A cysteine in a loop of the target sat among tyrosine, leucine and serine side chains from the binder, its backbone offering hydrogen bonds. That loop and the helices beside it formed the binding site on a NifU-like protein from the Terrabacteria group, and the partner was a 91-residue minibinder. All the structures and outcomes here were computed, and none was measured.

The target sequence was: MRDEARLEQMRSTLAADGYHLSVTENDSGYDVRITADPEACADCLVPKKVLASMLEPILGVGADAIRLTYPSDVEAAETPSA

The starting binder was: NELSKEELKRIFLEVGREKERRLRELFEASEYGTEEDFEFFRNYMRIALGHYIEKMFEAKSYKKRMRLLASFERNMNEILRIVEEFLKRKQ

Co-folded model of the target and the binder:
């Protein structure tokens, strides 16, 4: 069972640097996506391993069950900045 | 005058030490906290510290370096809050 109160605290922490957290349950765990505001601090996001370690106790699963997508992942997959 | 990158590095390290001290205090106050769990969170605090120091040295403006410091502290405080709740559930 995921901890909605702690998840909301994490959302607030990420929002301070311009990031938004989206969590979706799937068959084997969770899909977690971070998106960035136009004014987000690009390097003010902890490494994925760190964020996953924070999410493990919140979501009640190990990091192997968390598919984490950072803004850089989406930017690289879509269109490079001109 | 703005702080130098070397002065800022010392501040990052000091903040990091204080957060690790607080982490140890949380685990010592808990009947059920294990050394394995303490090492788990401490190691990720240290990974975050390394990332933020690296990005601080790469940053091209003082404003960005100050944003990185604030962000680091916020994220370490978030780890501490998560740990505190994690330890409550073991009790």
């Amino acid at each position: 069972m995921r901890d909605e109160a702690r998840l909301e605290q994490m959302r607030s922490t990420l929002a301070a640097d311009g990031y938004h957290l989206s969590v979706t349950e799937n068959d084997s765990g969770y899909d977690v996506r971070i998106t960035a505001d136009p004014e987000a601090c690009a390097d003010c996001l902890v490494p994925k391993k760190v964020l996953a370690s924070m999410l493990e106790p919140i979501l009640g699963v190990g990091a192997d069950a968390i598919r984490l997508t950072y803004p850089s992942d989406v930017e690289a997959a879509e269109t490079p900045s001109a | 005058n703005e702080l130098s990158k070397e002065e800022l590095k010392r501040i990052f390290l000091e903040v990091g030490r204080e957060k690790e001290r607080r982490l140890r205090e949380l685990f010592e106050a808990s009947e059920y906290g294990t050394e394995e769990d303490f090492e788990f969170f401490r190691n990720y605090m240290r990974i975050a510290l390394g990332h933020y120091i690296e990005k601080m040295f790469e940053a091209k403006s003082y404003k960005k370096r100050m944003r990185l410091l604030a962000s680091f502290e916020r994220n370490m405080n978030e780890i501490l809050r998560i740990v505190e709740e994690f330890l409550k559930r073991k009790q």

The binder met this cysteine, C44, and the rest of the site with its second and third helices. Each mutant was made from and compared with the reference, the best design up to that point.

The first mutant combined Y52W in helix 2 with R67V in helix 3, and its predicted interaction lost a great deal of strength against the reference. Y52 had rested on target C44 and V46 and hydrogen-bonded to the C44 backbone, while R67 had touched target C41 and bonded to the E39 backbone. The mutant had no reliable placement, and either substitution could have been responsible.

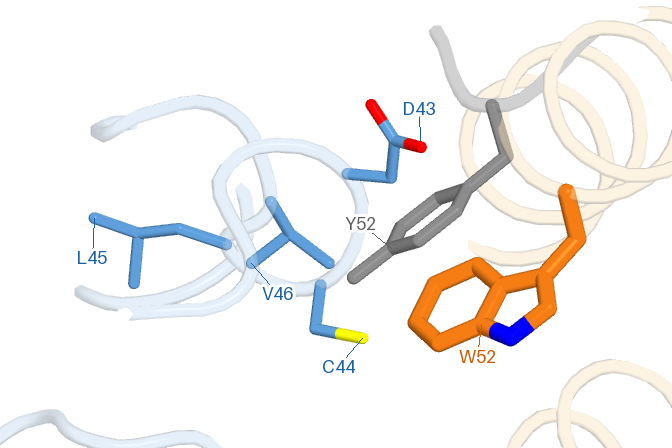
Y52W beside target D43, C44, L45 and V46, with the old side chain gray, the new one orange and the target residues blue. Each close-up shows one of several predicted models, with close polar atoms joined by dashes; only those that persist from model to model count as bonds in the text.

Following E78L, in helix 3, the target was predicted to be bound far worse. The glutamate had lain against target Q9, M10, T13 and M54, with hydrogen bonds to T13 and the M10 backbone. A leucine side chain cannot make those bonds, which may be why no convincing complex emerged in this background.

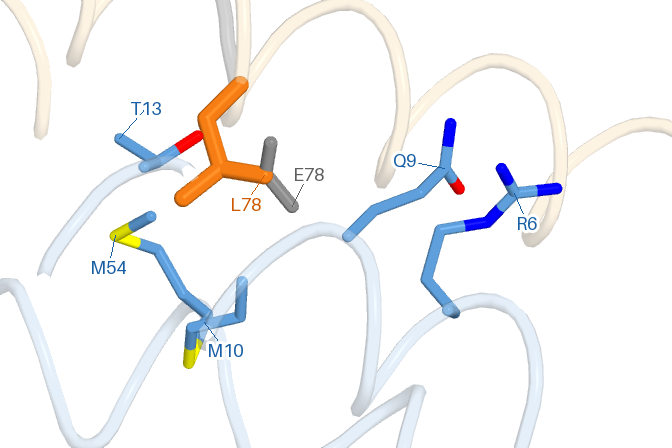
E78L laid onto the reference pose, near target Q9, M10, T13 and M54.

According to the prediction, the R67P mutant bound far worse than the reference. Its position on the target was uncertain. Proline removed the side chain that had reached target E39 and C41 and, lacking a backbone amide hydrogen, may also have disturbed helix 3.

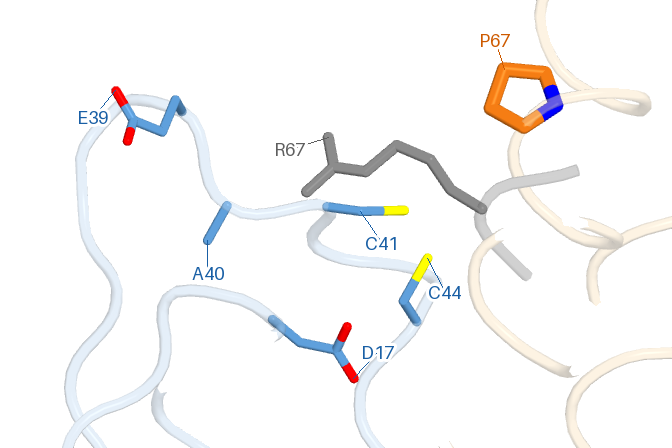
R67P with target E39, A40, C41 and C44.

The model said S71R greatly weakened the interface. This small helix 3 serine had nestled against target C44, hydrogen-bonding to its backbone and to target D17. Arginine might in principle have paired with that aspartate, but no dependable arrangement appeared, suggesting too little room.

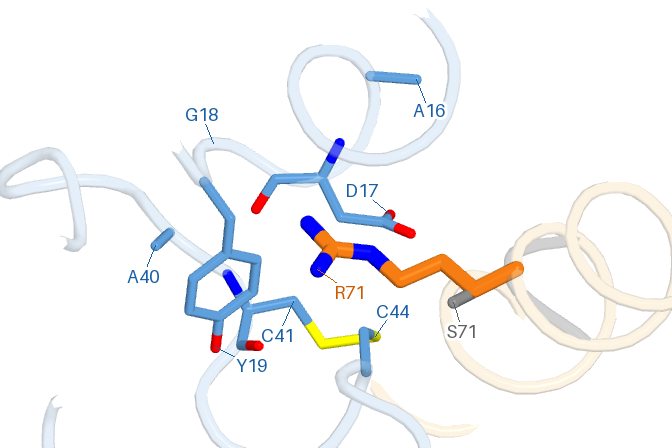
S71R overlaid on the reference pose, near target D17, C41 and C44.

Back at binder position 78, E78R sharply lowered predicted binding. Arginine was long and polar, yet the binder found no settled position. A plausible reason was that a larger, positive side chain could not reproduce the glutamate's hydrogen bonds to target M10 and T13.

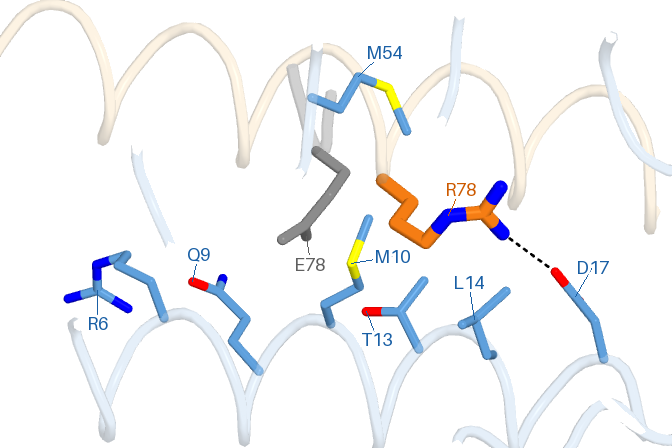
E78R among target R6, Q9, M10, T13 and M54.

The modelled interaction made by the K64M mutant lost strength against the reference. At this helix 3 position, methionine kept the lysine's contact with target C41 but gave up the salt bridge to target D43, so the missing charge was a likely cost. Binder Y52 also lost touch with target V46.

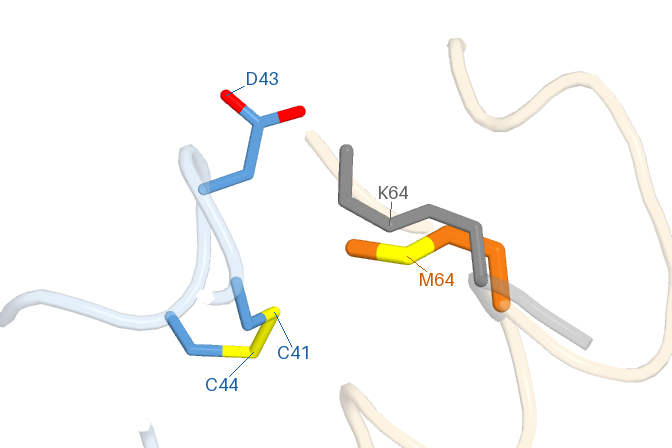
K64M beside target C41, D43 and C44.

Following E78I, the target was expected to be held far more weakly. Isoleucine offered no hydrogen bonds to target M10 or T13, and its branching near the backbone suits a helix less well. With no trustworthy complex to inspect, both explanations remained inferences.

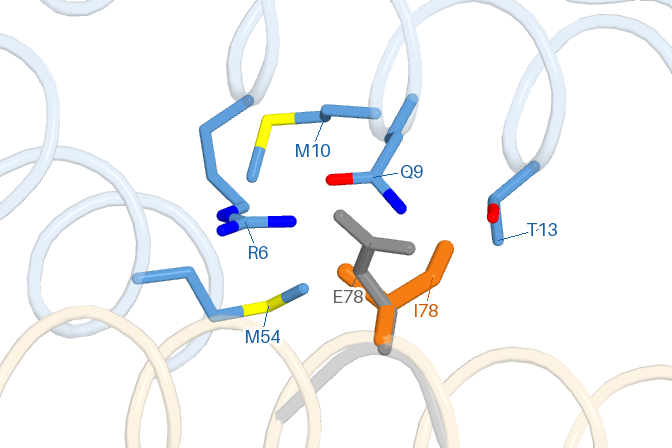
E78I superimposed on the reference pose, near target Q9, M10, T13 and M54.

By the prediction, the Y52L mutant bound far worse than the reference. Leucine preserved some hydrophobic character, but the binder could no longer be placed with confidence. Probably it replaced neither the ring lying over target C44 and V46 nor the hydrogen bond to the loop backbone.

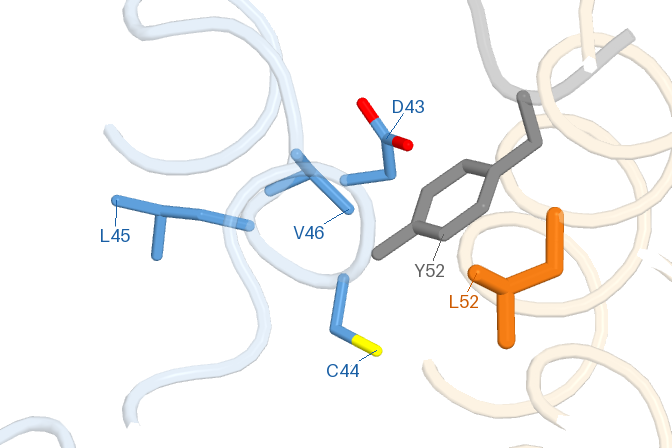
Y52L facing target D43, C44, L45 and V46.

In the model, R74I severely weakened the interface. From helix 3, the arginine had stretched along target T13 and A16 and formed a salt bridge with D17. Isoleucine had neither the reach nor the charge, which could explain why the complex was left undefined.

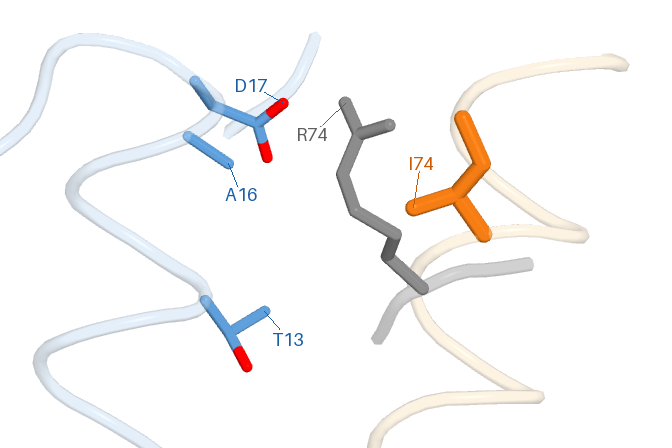
R74I with target T13, A16 and D17.

Next, S71E lowered computed binding by a wide margin. The mutant's docking was unresolved, but glutamate would have put extra bulk against target C44 and a negative charge near target D17, where serine had made a hydrogen bond. As with arginine, crowding seemed likely.

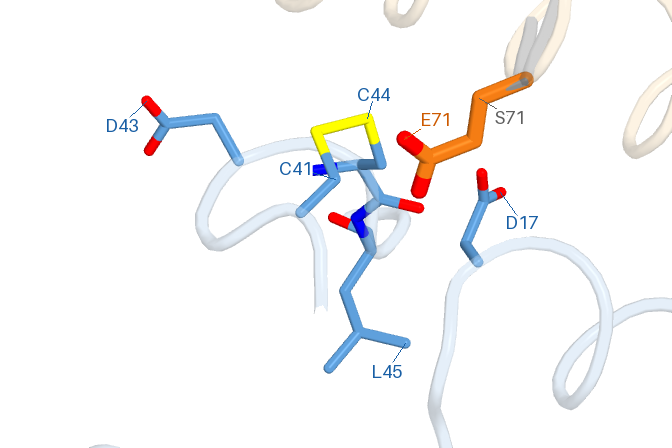
S71E laid onto the reference pose, near target D17, D43 and C44.

The predicted interaction made by the R81D mutant gained strength over the reference. Arginine in helix 3 had hydrogen-bonded to target T13, whereas aspartate leaned on target Q9 and bonded to it instead. The shorter acidic side chain may have been better placed to accept a bond from that glutamine's amide. R81D was carried forward in the new reference.

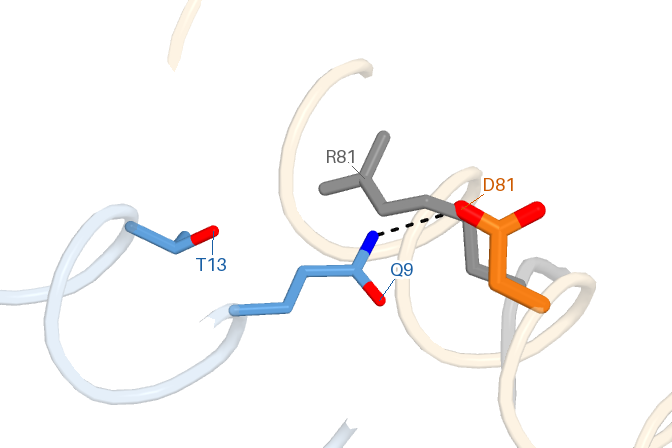
R81D with target Q9 and T13.

Following K64F, the target was predicted to be bound far worse than by this reference. Lysine had touched target C41 and paired with D43. Phenylalanine gave no credible bound structure, perhaps because it both removed the charge and set a rigid ring against the loop.

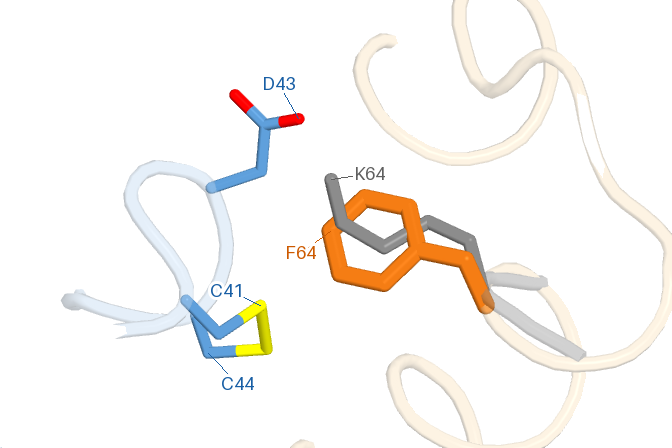
K64F overlaid on the reference pose, beside target C41, D43 and C44.

According to the prediction, the L68Y mutant bound much more poorly than the reference. The helix 3 leucine had fitted against target D43 and C44. The larger tyrosine may have overfilled that space, although the mutant's placement was too uncertain to show it.

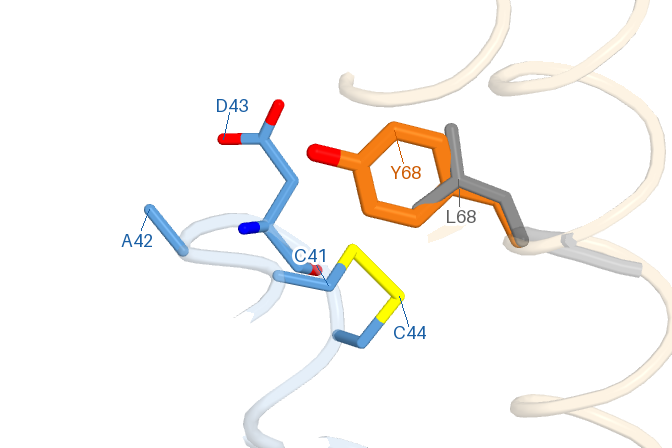
L68Y superimposed on the reference pose, near target C41, A42, D43 and C44.

The model said Y44A, in helix 2, strengthened the interface. Tyrosine had covered target K49, V50 and S53, while alanine only grazed V50 and S53, and binder F40 gained a contact with target E56. Removing the ring may have let the helix settle differently, though the contacts did not fully explain the gain. Y44A joined R81D in the reference.

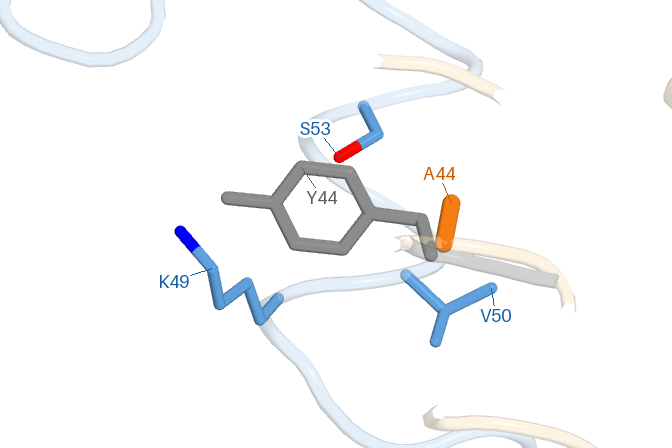
Y44A opposite target K49, V50 and S53.

Here K64N kept predicted binding about steady. In this reference, the lysine touched target C41 without a salt bridge to D43. Asparagine made no lasting contact, and binder K55 lost its own salt bridge to target D43. Why those losses cost so little was unclear, and the reference retained K64.

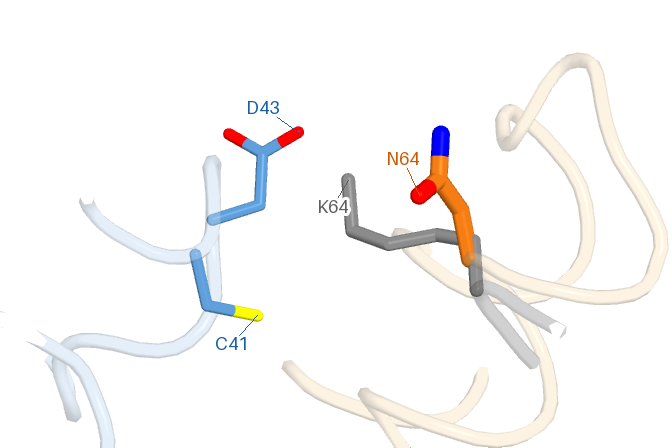
K64N beside target C41 and D43.

The computed interaction made by the Y52E mutant was far weaker than that of the reference. No clear binding geometry remained. Glutamate removed the aromatic surface against target C44 and V46, and its charge may also have been unwelcome near target D43.

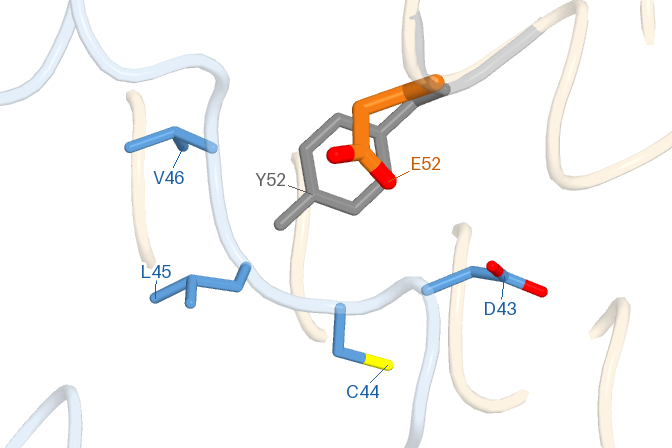
Y52E laid onto the reference pose, facing target D43, C44, L45 and V46.

Following E78L and E85I together, both in helix 3, the target was predicted to be bound better than by the reference. L78 gave up the glutamate's hydrogen bonds but lay against target Q9, M10, T13 and M54, whose methionines suited a nonpolar partner. I85 still touched target R6, shedding both the salt bridge to it and a like-charge encounter with target D3.

Recall that E78L alone had fared far worse in the starting design. Relief of repulsion at position 85 may have helped, but R81D and Y44A were now present too, and E85I was never tried alone, so no single substitution could take the credit. Both were carried forward.

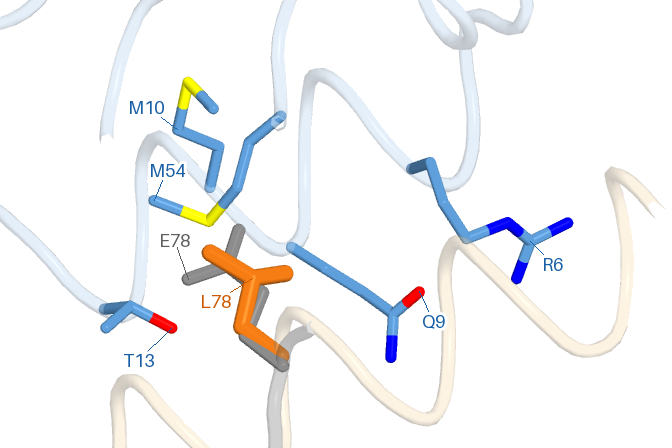
E78L among target R6, Q9, M10, T13 and M54.

According to the prediction, the D81L mutant bound about as well as the reference. Aspartate's hydrogen bond to target Q9 disappeared, and leucine merely brushed target R6 and Q9. That bond therefore seemed dispensable in this background, although the reference kept D81.

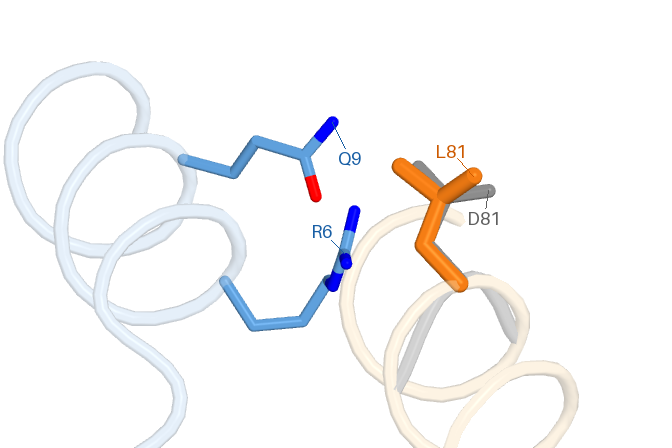
D81L with target R6 and Q9.

The best design overall carried Y44A, E78L, R81D and E85I. Its interface was modelled with confidence, and it was predicted to bind far better than the start.

Its sequence was: NELSKEELKRIFLEVGREKERRLRELFEASEYGTEEDFEFFRNAMRIALGHYIEKMFEAKSYKKRMRLLASFERNMNLILDIVEIFLKRKQ

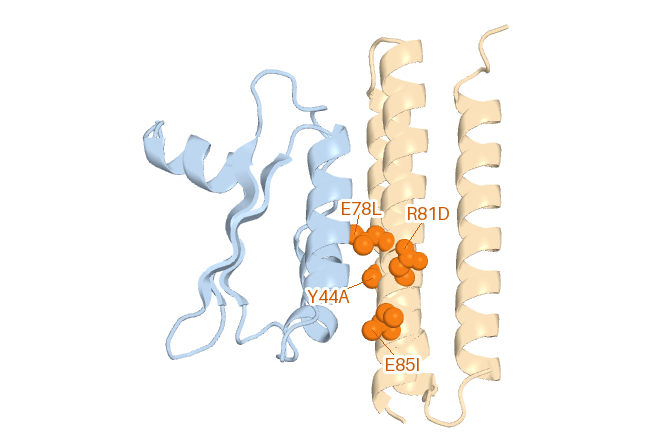
The whole final complex, with the target pale blue, the binder pale orange and the side chains that differ from the start as orange spheres.

So what did this target want from a binder? Around the target's C44 loop, the predictions favored tyrosine at binder position 52, leucine at 68 and a small, hydrogen-bonding serine at 71. Binder H51, never varied, bonded to the loop backbone, and R67 rested on target C41. Positive side chains met the target's aspartates, R74 at D17 and K55 and K64 at D43, although asparagine was tolerated at 64 in one background.

Along the target's helices, the predictions favored alanine over tyrosine at binder position 44 and aspartate over arginine at 81, where leucine later did about as well. They favored leucine at 78, against the target's methionines, only in company with I85 and the other retained substitutions. They argued against replacing Y52, enlarging 68 or 71, putting proline at 67, exchanging K64 or R74 for hydrophobic residues, and changing E78 by itself in the starting design.